# Minibinder design against a Salinivirgaceae HTH LytTR-type domain-containing protein

Target sequence: MAKDNKLGSLKMRCEYNQISVPFETIMYIESNKEYVTVHTPREKIVCNTPLRLLLYELPQNLFIQTHRNYVVAISQIEALEPSRITLINKEKVPLSKSFRKPLIDTLMEMGVIDRGF

Starting binder: QIDPNLSPKEMSRRLLNIIKARAKEVVEARKRAEKKGLGDYQDEEVIEARRLFLAAFHAYDTYRAEYGVEETPQEKKERKAANKAFFRVPFQ

All structures and outcomes here are computational predictions, untested by experiment.

## Helices 2 and 3 and the loop at position 41

With K84L, in helix 3, the binder was predicted to bind less readily. The lysine had formed a salt bridge with target D114. Leucine instead lay against target G111, I113 and D114, with a backbone hydrogen bond to G111, which apparently did not make up for the lost charge pair.

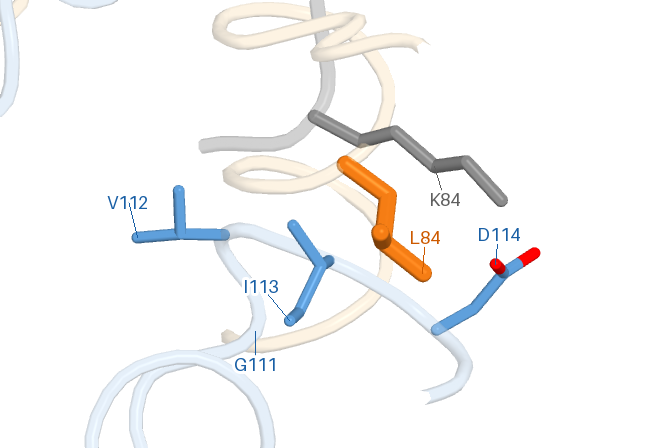
K84L beside target G111, I113 and D114, with the old side chain gray, the new one orange and target residues blue. These views use one predicted model apiece and draw its polar contacts as dashes; the discussion ignores those that don't recur across predictions.

The Y41K, L54V and A55P variant lowered predicted affinity. Binder Y41 had touched target M27, P41 and I88 and hydrogen-bonded to Q76, whereas lysine reached only I88 and N89. In helix 2, valine exchanged target E24 and S75 for L7. Proline also met L7, but may have strained the helix.

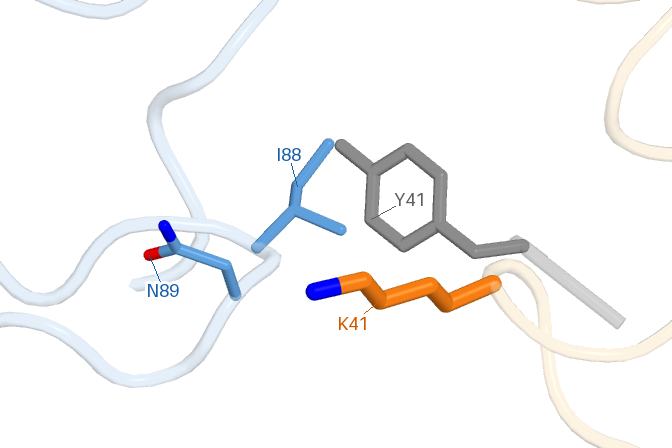
Y41K near target I88 and N89, with the old binder superposed on the new pose.

R50H with H58W, both in helix 2, also gave weaker predicted association than the parent sequence. Position 50 went from grazing the target to making no stable contact. Tryptophan kept H58's neighbours, target L7 and P59, but lost L62 and the hydrogen bond to target N61, a possible cause of the decline.

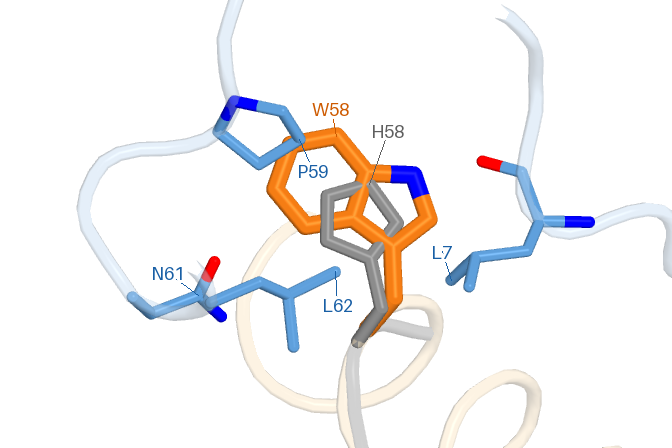
H58W among target L7, P59, N61 and L62.

After R50Y, R51M and D61E, modelled binding fell sharply. Binder R51 had rested on target E24, and binder D61 had hydrogen-bonded to target N61, a pairing that a longer side chain might disturb. The variant could not be placed reliably, so its new contacts were unknown.

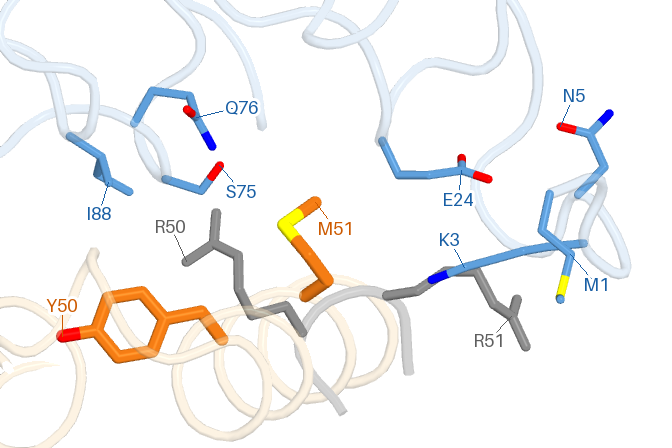
R51M and R50Y near target N5, E24, S75 and Q76.

Y41F, E48S and N83D together severely compromised predicted affinity and left the binding mode uncertain. Binder E48 had made no lasting contact, but phenylalanine lacked the hydroxyl available to bond with target Q76. Aspartate, unlike binder N83, could not donate a side-chain hydrogen bond to the target M110 backbone.

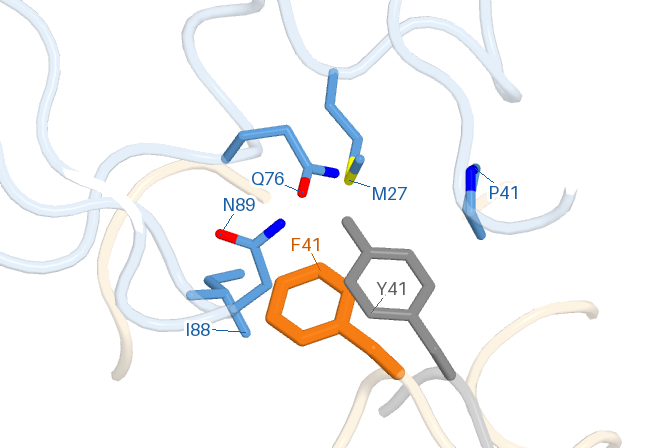
Y41F near target M27, P41, Q76 and I88, with the variant superposed on the earlier pose.

## Helix 1 and the helical binding face

For R22S, in helix 1, predicted affinity improved. Neither side chain held on to the target, and small shifts elsewhere did not explain the gain. This variant became the parent sequence.

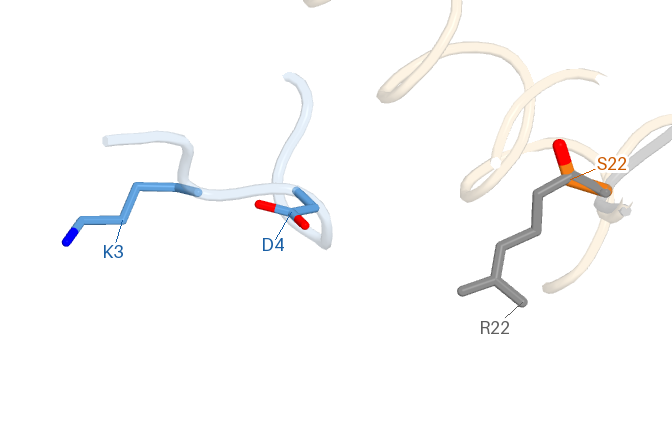
R22S with target K3 and D4.

With R50E and A55V, the binder was expected to bind more readily, and both were carried forward. Glutamate gave up the hydrogen bond R50 had made to target S75 in the parent sequence. Valine extended alanine's contact with target L7 to N5 and K6. That fuller packing was the likelier benefit, though it was not tested alone.

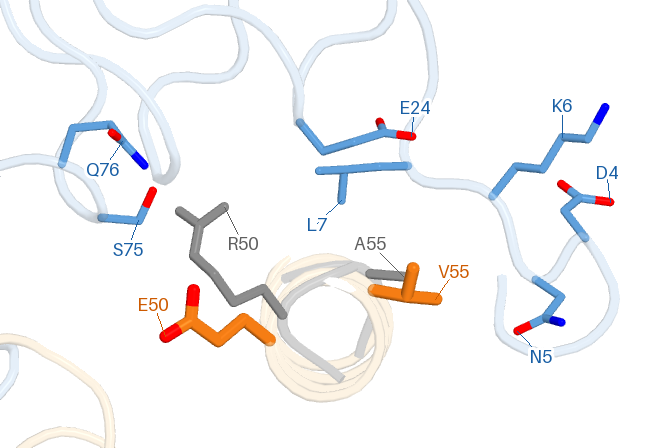
A55V and R50E near target N5, K6, L7 and S75.

The L54F and D61N variant greatly lowered predicted affinity, and no dependable complex emerged. Binder L54 had sat against target L7 and S75, where a ring may have been too bulky. The other substitution removed the charge from the aspartate bonded to target N61.

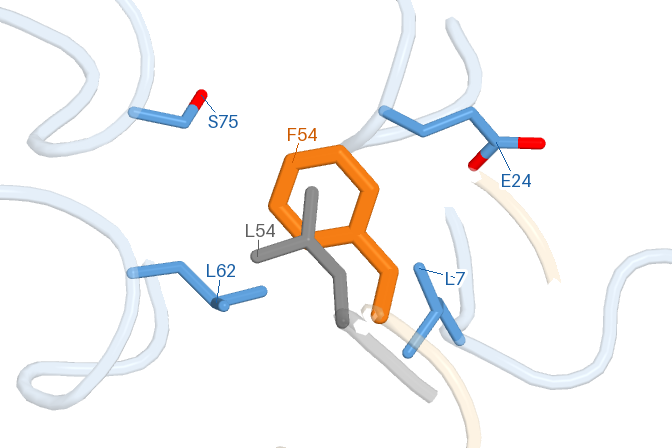
L54F among target L7, E24, L62 and S75.

N83L alone gave far weaker predicted association. Leucine still touched target M110 but could not hydrogen-bond to its backbone, and nearby binder R79 lost its salt bridge and backbone bond to target E109. Together with the N83D variant, this suggested that the amide anchored helix 3.

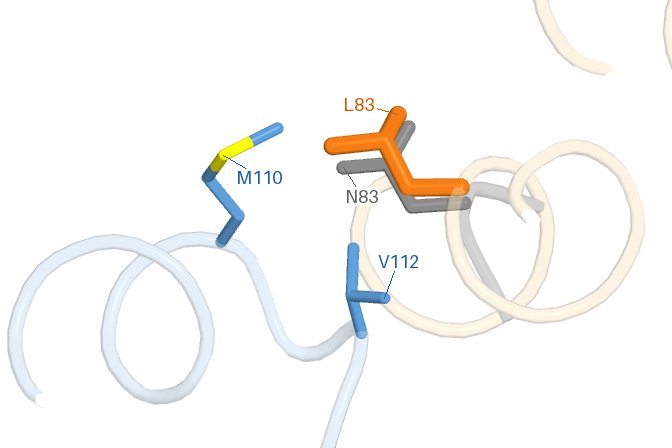
N83L beside target M110 and V112.

After Y41R, modelled binding stayed about level, and the substitution was not kept. By then the tyrosine rested only on target I88. Arginine found no steady partner, so that contact seemed dispensable.

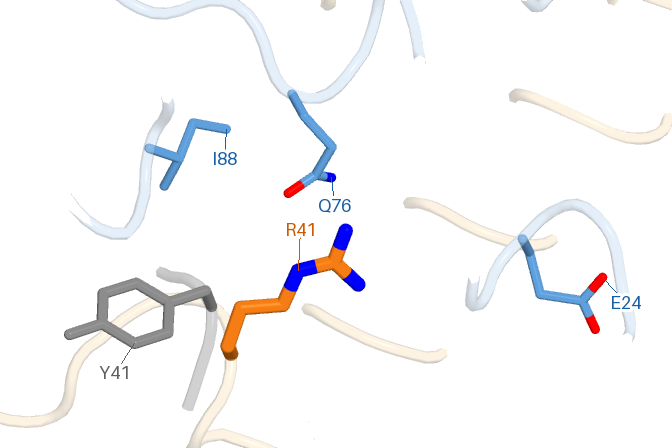
Y41R near target E24, Q76 and I88.

## The C-terminal tail and surrounding contacts

F57M, R88M and F91L together cut predicted affinity drastically. In helix 2, F57 had covered target N61, L62 and M110. In the tail, R88 had touched target I88, and F91 had brushed F117. Without a trustworthy pose, the loss could not be traced to any one substitution.

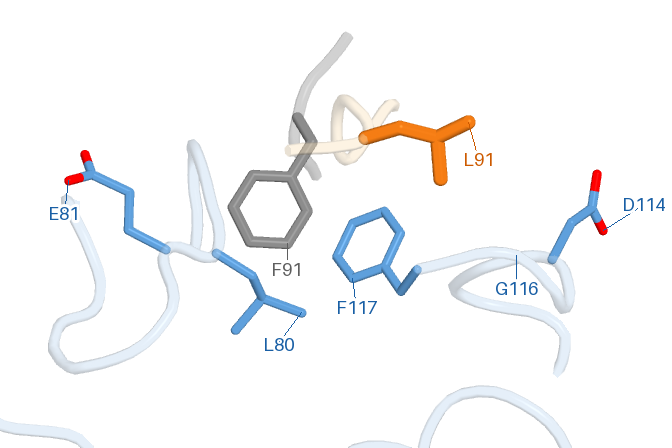
F91L near target L80, G116 and F117.

For P90N, predicted affinity improved, making it the parent sequence. Proline had leaned on target A79 and L80, whereas the asparagine's backbone hydrogen-bonded to E78 and L80 in that target strand. Proline has no backbone NH, so replacing it probably let the tail pair along the strand. Binder F91 also gained contact with target R115 and G116, and binder Q92 with A79.

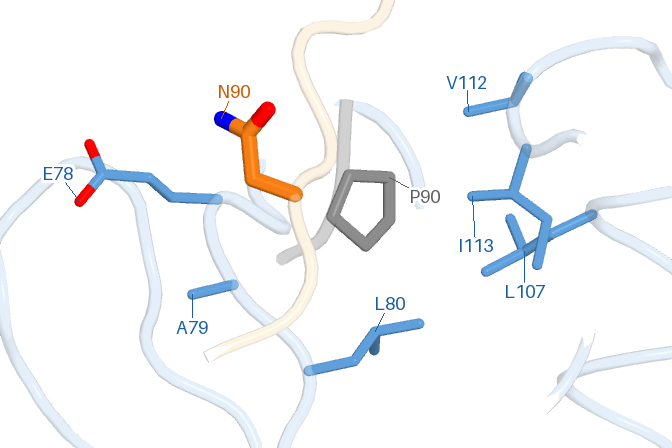
P90N alongside target E78, A79 and L80.

With F87L and Q92H, the binder was predicted to bind far less readily. Leucine kept F87's partners, target I74, S75, M110 and V112. Histidine kept the backbone bond to target L80 but lost A79. The smaller leucine may have underfilled its hydrophobic site, but the contacts did little to explain so large a drop.

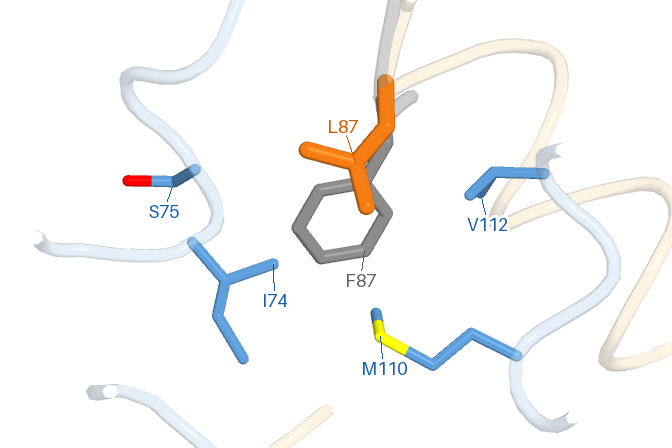
F87L against target I74, S75, M110 and V112.

Y41W roughly preserved predicted affinity and was not adopted. Tyrosine no longer had a stable contact in this parent sequence. The larger ring reached target P41 without evident benefit, again suggesting a peripheral position.

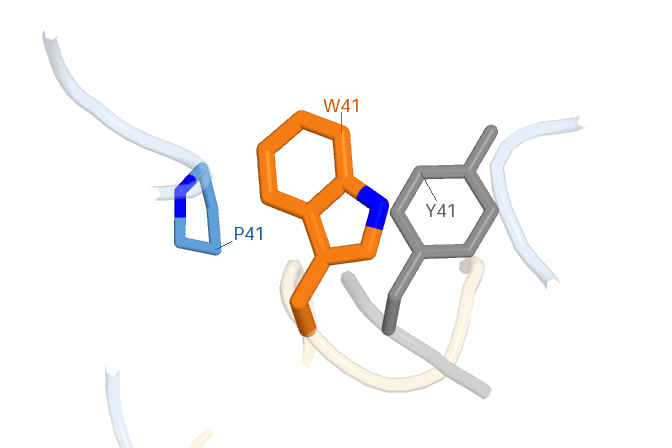
Y41W next to target P41.

The Y63Q, R88N and F91L variant was predicted to associate about as readily as the parent sequence, which was retained. Binder position 63 stayed off the interface, and 88 only skimmed it. F91 had nestled among target L80, I104, I113 and R115 to F117. Leucine kept just L80, R115 and F117, which apparently sufficed here.

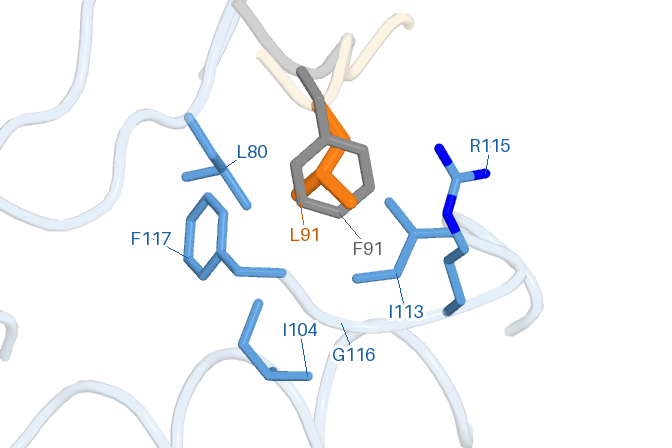
F91L among target L80, I104, I113, R115 and F117.

After L54F, K84T and F91L, modelled binding dropped steeply. Phenylalanine 54 kept target S75 but traded L7 for L62. Threonine replaced the salt bridge to target D114 with hydrogen bonds to the G111 backbone, and leucine 91 again covered less surface. Since F91L had just been tolerated, suspicion fell on positions 54 and 84, where earlier variants had also fared poorly.

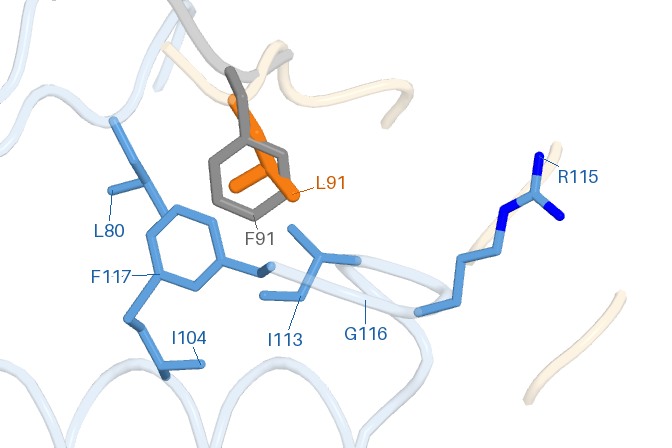
F91L near target L80, I113 and F117.

## Helix 1, the target's N61 patch and the strand edge

The reversal S22R left predicted affinity essentially unchanged and was not carried forward. Neither residue engaged the target, and the earlier advantage of serine did not show in this background.

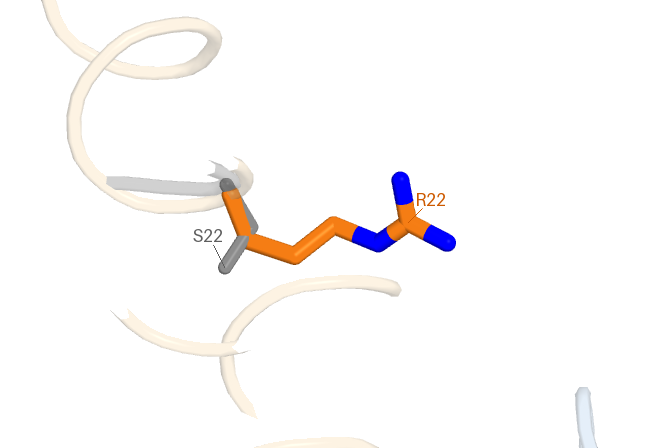
S22R, with no target residue close enough to draw.

For F57M alone, predicted affinity held about steady, and the parent sequence stood. Methionine kept target N61 but lost L62 and M110, while binder H58 also lost L62. The ring thus seemed replaceable here, and neither F57M nor F91L was clearly to blame for their earlier decline alongside R88M.

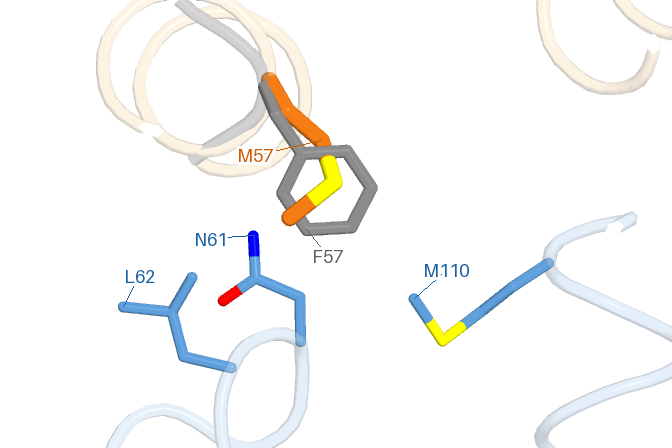
F57M near target N61, L62 and M110.

With S22R, E50R and N90R, the binder was predicted to bind more readily, and all three were kept. Position 22 stayed clear of the target, while R50 made a hydrogen bond to the target S75 backbone that glutamate had lacked. R90 preserved the strand pairing and added a salt bridge to target E78 and packing on A79. As S22R alone had been neutral, the gain probably came from position 50, position 90 or both.

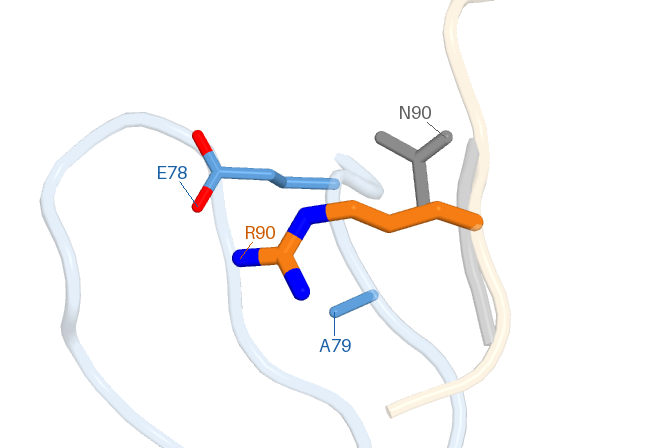
N90R beside target E78 and A79.

## What the target wants from a binder

That variant was the best design overall, with a confidently modelled interface and far better predicted binding than the start. Positions 22 and 50 had returned to arginine, leaving A55V and P90R as the net substitutions.

Final binder: QIDPNLSPKEMSRRLLNIIKARAKEVVEARKRAEKKGLGDYQDEEVIEARRLFLVAFHAYDTYRAEYGVEETPQEKKERKAANKAFFRVRFQ

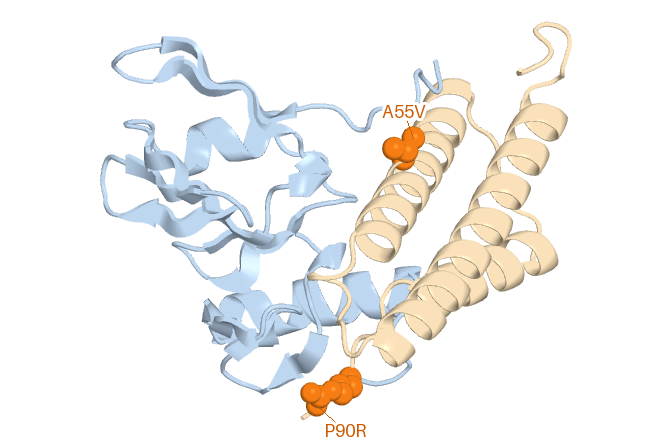
The final complex, with the target pale blue, the binder pale orange and side chains that differ from the start as orange spheres.

The predictions favored a tail able to pair its backbone with target E78 and L80. Binder position 90 did better without proline, and arginine there offered a charge complementary to E78. Binder F87, V89 and F91 covered the adjoining hydrophobic surface, including target I74, L80, V112 and I113.

On helix 2, they favored the aliphatic L54 and V55 against target L7, with H58 and D61 hydrogen-bonding to target N61. On helix 3, the clearest preference was the N83 amide at the target M110 backbone. Lysine at 84 also outperformed the variants carrying uncharged replacements, although its salt bridge to target D114 was absent from the final complex.

The substitutions to avoid were N83L and, less certainly because they came in combinations, L54F, H58W, F87L and changes to binder D61. Binder positions 41, 57 and 91 tolerated some replacements, but none of those improved predicted binding.